# A minibinder against a DUF1844 domain-containing protein

The target, a DUF1844 domain-containing protein from a Planctomycetota bacterium: MSDTVPPATFLNFLSGLASQALMQFGEIPSPITGERAVNPAYARYTVQLLEVLAQKTAGNRSPEEETYLMAMLTDLRSRLELLPPAERP

The starting design, a minibinder of 65 residues: SAEREALRRFAISIIEEFLGAEGPEERREMIRKIERAFSDPELSLTELFRLIVILFFVLEQRAAQ

The two are predicted to dock like this:
């Protein structure tokens, strides 16, 4: 393995998306600005993307991947419920 | 539980991947913190998930420097 690049695994890929979601929920600061901000539309999109990944990989996940993904979705779904409703025409 | 053990192993692997041989004292300290968190019965799987994501984020940011 190279010094600082993590291996290309589904777990590491999911970790990147989860950190993006948490940033968009305002739970961790942006690495660029150092500020926390809630971006509801992007937060919803990122969780929707994780749902698509869950659907597309169903039946093809290791026990570790299953546990991590399910814990991730449980947390992020609960955070979505706290956001204001999506804007409607 | 098997789920907590799986997450604990992943957290440790993240530390080992990013810190490697550089900073053996910091690596040991982070592992101790992870072990203490995963031994805490008050922390749920979702709270442990968040801990792992924050761990990954912090180490990834440091590696990008």
């Amino acid at each position: 393995m190279s010094d600082t690049v993590p291996p290309a695994t589904f777990l590491n890929f999911l970790s990147g998306l989860a950190s993006q979601a948490l940033m968009q929920f305002g739970e961790i600061p942006s690495p660029i600005t150092g500020e926390r901000a809630v971006n509801p539309a992007y937060a919803r999109y990122t969780v929707q993307l994780l749902e698509v990944l869950a659907q597309k990989t169903a039946g093809n996940r290791s026990p570790e991947e299953e546990t991590y993904l399910m814990a991730m979705l449980t947390d992020l779904r609960s955070r979505l419920e706290l956001l204001p409703p999506a804007e409607r025409p | 539980s098997a789920e907590r053990e799986a997450l604990r192993r992943f957290a440790i692997s993240i530390i080992e991947e990013f810190l490697g041989a550089e900073g053996p004292e910091e690596r040991r300290e982070m592992i101790r913190k992870i072990e203490r968190a995963f031994s805490d019965p008050e922390l749920s799987l979702t709270e442990l998930f968040r801990l792992i994501v924050i761990l990954f984020f912090v180490l990834e940011q440091r590696a990008a420097q």

The site spans two helical stretches of the target, Leu11 to Met23 and Glu64 to Arg79, with loops around Pro7 and Ile28 at its borders. The binder meets it with helices 1 and 3. Every structure and outcome here is computed, and none is measured.

Each mutant is made from the best design so far, called the reference, and compared with it. Replacements are always in the binder.

## The ends of the binder and helix 3

Problem: Ala2, at the start of helix 1, has no lasting contact with the target. What does Ala2 to Arg do?

Solution: Predicted affinity is essentially unchanged. The arginine finds no steady partner either, and the starting design remains the reference.

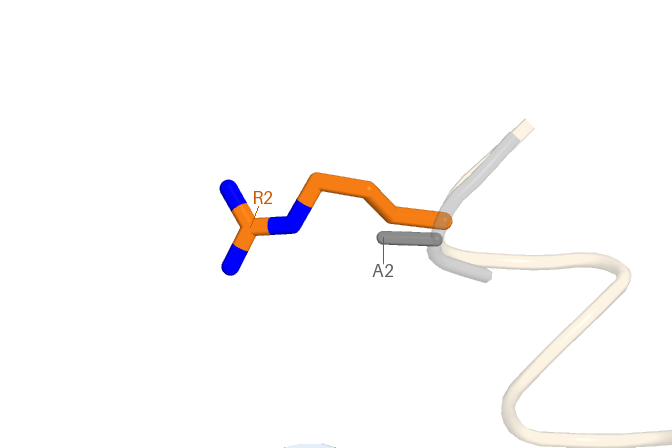
Ala2 to Arg, with the old side chain gray and the new one orange; target residues, blue in close-ups, are too distant to appear here. In every panel, a dashed line is a polar contact in that particular model; a bond that most other predictions lack is treated as absent in the text.

Problem: In helix 3, Val53 rests against target Ala18, Ser19 and Leu22, while Ala63 grazes target Thr4. What follows from Val53 to Ala with Ala63 to Arg?

Solution: Predicted affinity holds level, so the reference stays. Ala53 only brushes the target, while Arg63 lies against target Thr4 and Pro6, and binder Phe56 reaches target Gly16. Losses and gains may cancel, or all may be minor.

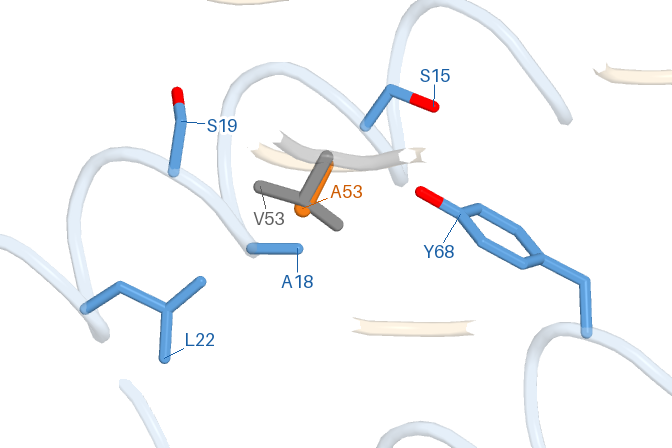
Val53 to Ala, beside target Ala18, Ser19 and Leu22.

Problem: Arg50 forms a salt bridge with target Glu27 and touches Asp75 and the like-charged Arg79. Binder Ile52 leans on target Tyr68. What happens with Arg50 to Ser and Ile52 to Leu?

Solution: Predicted affinity decreases sharply, and the binder cannot be placed reliably. The lost charge or the reshaped side chain beside Tyr68 could be responsible; this mutant cannot separate them.

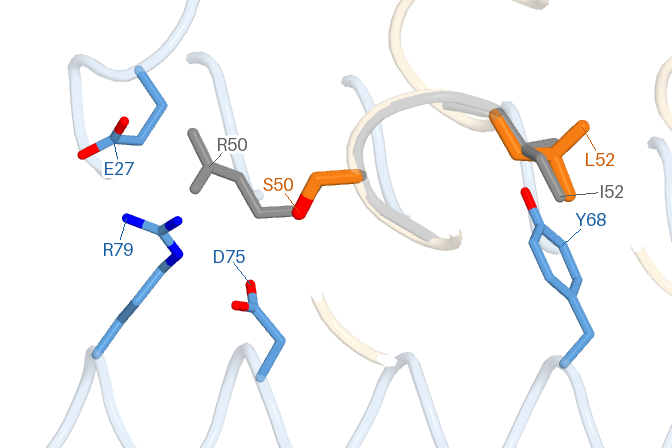
Arg50 to Ser and Ile52 to Leu, overlaid on the earlier pose, with target Glu27, Tyr68, Asp75 and Arg79.

## The target's prolines and the Asn12 region

Problem: Glu17, in helix 1, sits against target Pro7. Does removing its charge, by Glu17 to Gln, matter?

Solution: Predicted affinity hardly moves. Gln17 keeps the proline contact and adds a hydrogen bond to target Asn12, but the replacement is not carried forward.

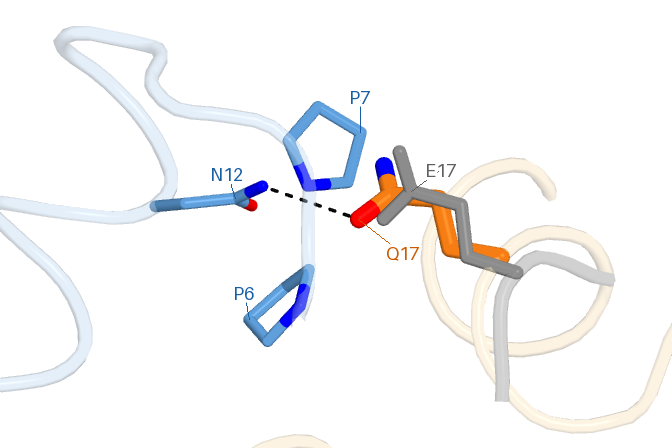
Glu17 to Gln, near target Pro6, Pro7 and Asn12.

Problem: Gln61, late in helix 3, touches Pro31 in a target loop. How does Gln61 to Phe fare?

Solution: Predicted affinity decreases. Aromatic rings often stack well on proline, and Phe61 does still touch Pro31, so the contacts leave this loss unexplained.

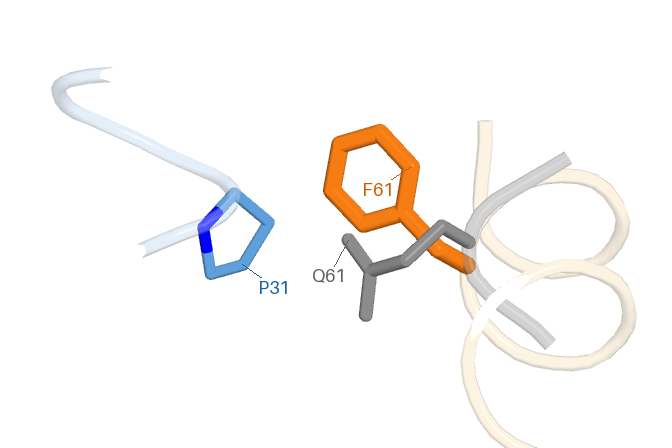
Gln61 to Phe, next to target Pro31.

Problem: Phe10, in helix 1, lies against target Leu11 and Tyr68. What comes of adding a hydroxyl, by Phe10 to Tyr?

Solution: Predicted affinity increases, and this mutant becomes the reference. Tyr10 keeps the ring contacts and forms hydrogen bonds with the target's backbone at Leu11 and Asn12, and with the side chains of Asn12 and Ser15. The hydroxyl probably helps by satisfying polar groups beside an already seated ring.

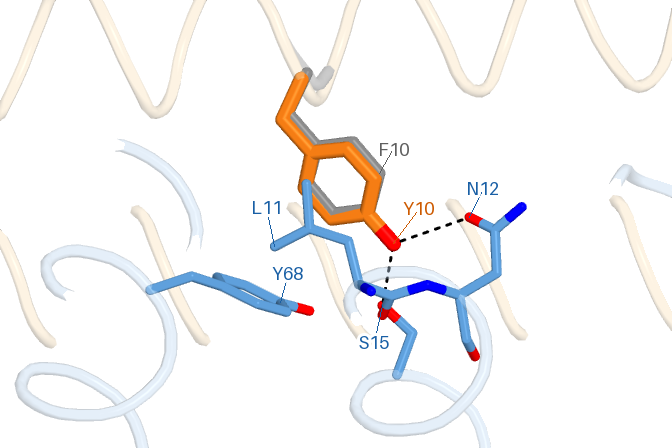
Phe10 to Tyr, among target Leu11, Asn12, Ser15 and Tyr68.

## The target helix bearing Tyr68 and Asp75

Problem: Phe49, in helix 3, nestles among target Ala18, Tyr68, Ala71, Met72 and Asp75, and binder Ile52 also meets Tyr68. What if the aromatic ring moves, through Phe49 to Ile and Ile52 to Trp?

Solution: There is a large decrease in predicted affinity, with no dependable model of the complex. Isoleucine may underfill the hollow, tryptophan may crowd Tyr68, or both.

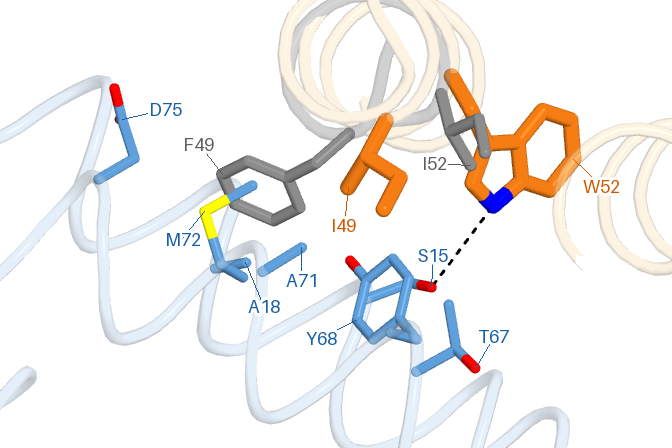
Phe49 to Ile and Ile52 to Trp, with target Ala18, Tyr68, Ala71 and Met72.

Problem: Glu3 touches target Thr67, and Tyr10 holds its ring contacts and hydrogen bonds around target Leu11 and Asn12. What do Glu3 to Lys and Tyr10 to Ala do together?

Solution: Predicted affinity decreases steeply, and the binder's position becomes uncertain. Losing both ring and hydroxyl is a likely cause, although the charge reversal may contribute.

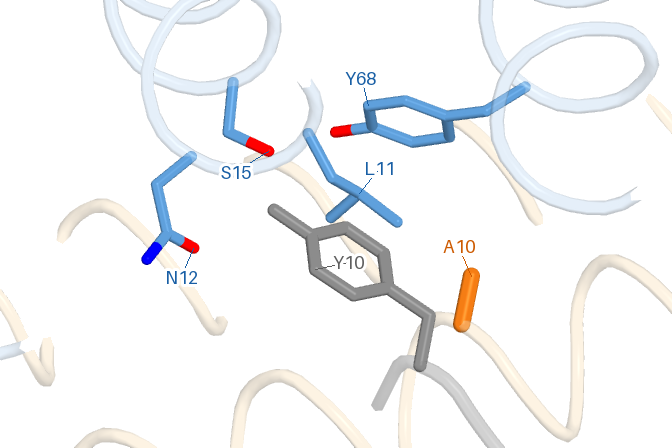
Tyr10 to Ala, facing target Leu11, Asn12, Ser15 and Tyr68.

Problem: Thr46, in helix 3, contacts target Ala71, Thr74 and Asp75. Thr46 to Val trades a hydroxyl for a methyl. With what effect?

Solution: Predicted affinity is about the same, and threonine stays. Val46 touches Thr74 and Asp75 but not Ala71, suggesting that neither that contact nor the hydroxyl contributes much.

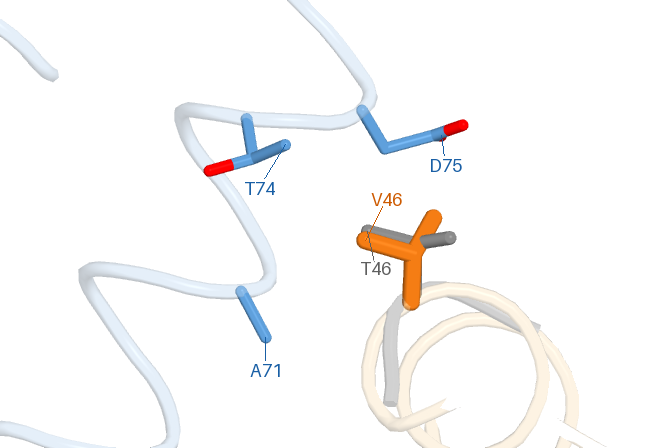
Thr46 to Val, beside target Ala71, Thr74 and Asp75.

Problem: The Phe49 ring reaches from target Ala18 across to Tyr68, Ala71, Met72 and Asp75. How does Phe49 to Leu, still hydrophobic, compare?

Solution: Predicted affinity decreases greatly. Leu49 retains Tyr68, Ala71 and Met72 but loses Ala18 and Asp75, and binder Thr46 parts from target Thr74. Hydrophobicity alone seems insufficient: the hollow probably needs the ring's size and flat shape.

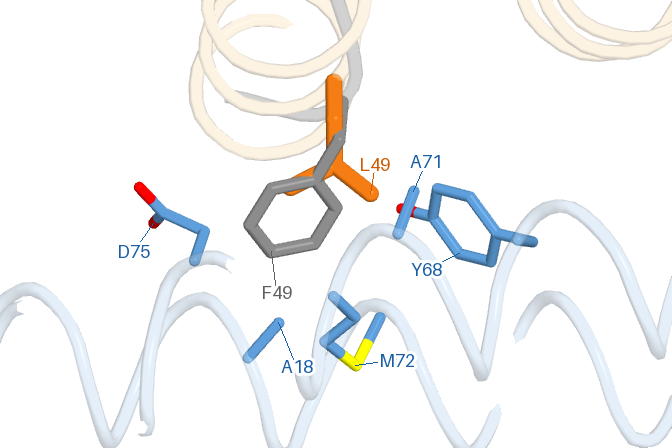
Phe49 to Leu, among target Ala18, Tyr68, Ala71, Met72 and Asp75.

Problem: And among those same target neighbours, what about Phe49 to Glu?

Solution: Again the decrease in predicted affinity is large, and no trustworthy pose emerges. Besides removing the ring, this would put a carboxylate in mostly nonpolar surroundings near the negative target Asp75, which is probably costly.

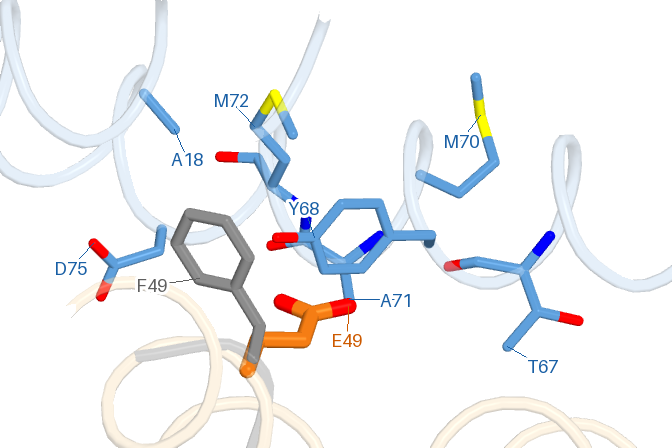
Phe49 to Glu, overlaid on the earlier pose, with target Ala18, Tyr68, Met72 and Asp75.

## Around target Asn12 and Ser19

Problem: In the Tyr10 reference, Glu17 touches target Pro7 and also hydrogen bonds to Asn12. What does shortening it, by Glu17 to Asp, change?

Solution: Predicted affinity stays much as it is, as does the reference. Asp17 keeps Pro7 but drops the hydrogen bond, which therefore seems to be worth little.

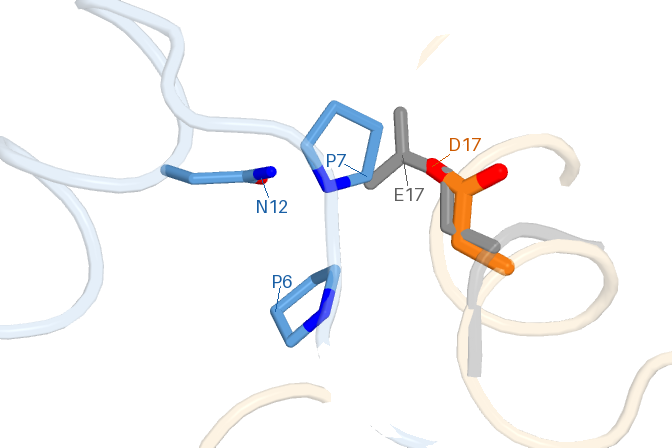
Glu17 to Asp, near target Pro6, Pro7 and Asn12.

Problem: Glu17 meets target Pro7 and Asn12, and Val53 meets target Ala18, Ser19 and Leu22. What results when Glu17 to Gln and Val53 to Ala are combined?

Solution: Predicted affinity increases, and both replacements join Tyr10 in the reference. Gln17 has the same partners as glutamate, while Ala53 only skims the valine's former neighbours and target Tyr68, so the contacts do not explain the gain. Earlier, with Phe10 present, Gln17 alone and Ala53 alongside Arg63 make no clear difference. The benefit may depend on context, and neither replacement can take sole credit.

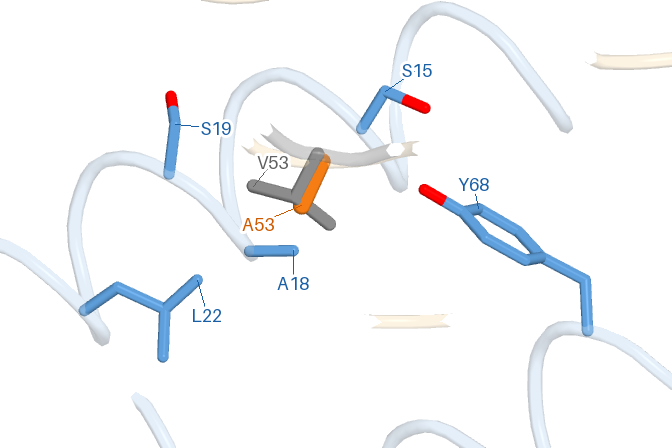
Val53 to Ala, with target Ser15, Ala18, Ser19, Leu22 and Tyr68.

Problem: Tyr10 engages target Leu11, Asn12, Ser15 and Tyr68, whereas the binder's terminal Gln65 just grazes target Ser2. What follows from Tyr10 to Asp with Gln65 to Glu?

Solution: Predicted affinity decreases heavily, and the complex cannot be modelled with confidence. Aspartate is polar but lacks tyrosine's reach and ring, making position 10 the likelier cause, though it is not isolated here.

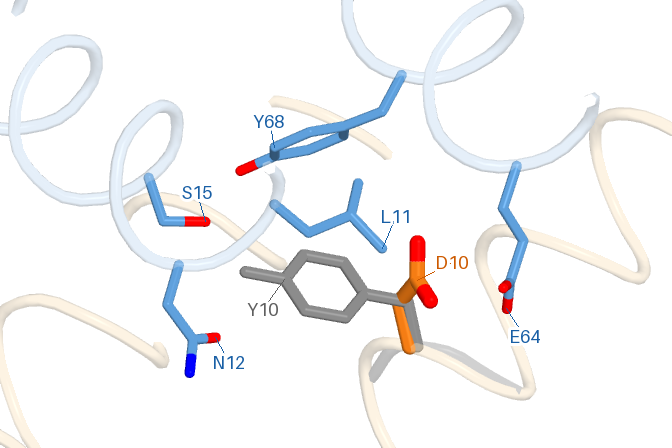
Tyr10 to Asp, overlaid on the earlier pose, with target Leu11, Asn12, Ser15 and Tyr68.

## The rim of the site

Problem: Gly23, in a binder loop, has no steady target contact, and Thr46 now touches target Thr74 and Asp75. How do Gly23 to Asp and Thr46 to Ser fare?

Solution: Predicted affinity shows no real change, and neither is kept. Asp23 stays unengaged. Ser46 retains only Asp75, while binder Phe49 gains contact with target Leu76, perhaps in compensation.

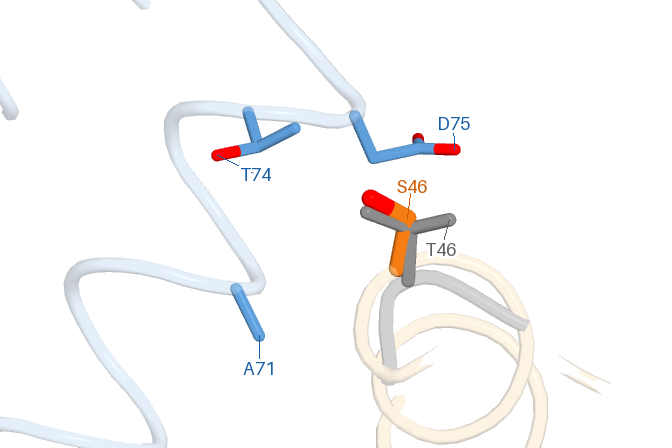
Thr46 to Ser, beside target Ala71, Thr74 and Asp75.

Problem: In helix 1, Leu7 rests on target Thr67 and Tyr68, and Gln17 meets target Pro7 and Asn12. What happens with Leu7 to Tyr and Gln17 to His?

Solution: Predicted affinity decreases sharply, despite new contacts. Tyr7 keeps leucine's partners, touches target Glu64 and hydrogen bonds to its backbone. His17 bonds to the backbone of target Val5 instead of Asn12, lying against Pro6 and Pro7. Binder Ala53 settles on target Ala18, and binder Phe56 on target Pro6 and Gly16. However, binder Arg9 loses its salt bridge to Glu64, and binder Thr46 leaves target Thr74. Either new ring may shift the binder unfavorably.

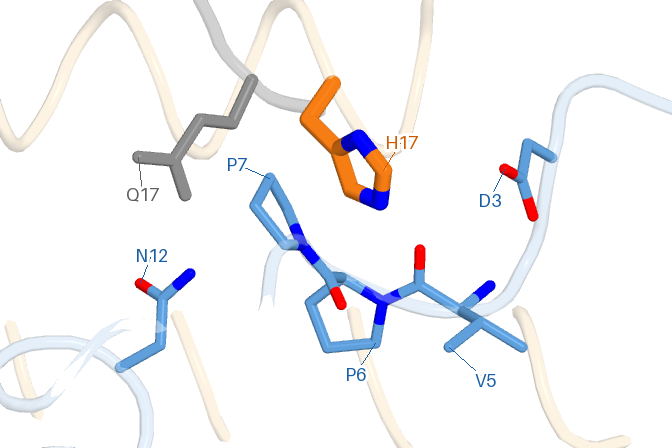
Gln17 to His, near target Val5, Pro6, Pro7 and Asn12.

Problem: Thr46 still sits against target Thr74 and Asp75. What does Thr46 to Ser do alone?

Solution: Predicted affinity remains level, and the reference stands. Ser46 gives up Thr74 but touches and hydrogen bonds to Asp75, and binder Phe49 again reaches target Leu76. Position 46 appears to accept several small side chains.

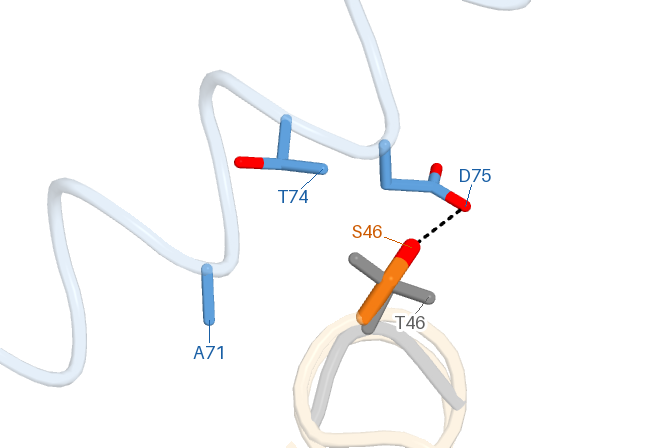
Thr46 to Ser, with target Ala71, Thr74 and Asp75.

## The whole interface

The best design carries Phe10 to Tyr, Glu17 to Gln and Val53 to Ala. Its predicted affinity increases greatly over the start, and its interface is modelled confidently.

Its sequence: SAEREALRRYAISIIEQFLGAEGPEERREMIRKIERAFSDPELSLTELFRLIAILFFVLEQRAAQ

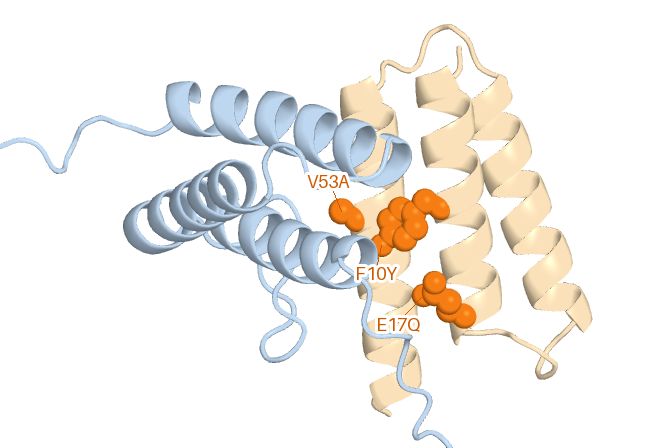
The final complex, with the target pale blue, the binder pale orange and side chains that differ from the start as orange spheres.

The predictions favor aromatic anchors at binder positions 10 and 49, both touching target Tyr68. Tyrosine suits position 10, combining ring contacts with hydrogen bonds around target Asn12 and Ser15. Phenylalanine suits position 49, between target Ala18 and Met72. With these in place, a neutral Gln17 and a small Ala53 are favored as a pair, while position 46 accepts threonine, valine or serine.

Around the anchors, the model retains the salt bridge from binder Arg9 to target Glu64 and the contacts of binder Phe56 and Phe57, none tested directly. Binder Arg50 still touches target Asp75, but no longer pairs with Glu27.

The predictions disfavor leucine or glutamate at 49 and phenylalanine at 61. Less certainly, since the replacements come in pairs, they argue against short side chains at 10, Ser50 with Leu52, Ile49 with Trp52, and Tyr7 with His17.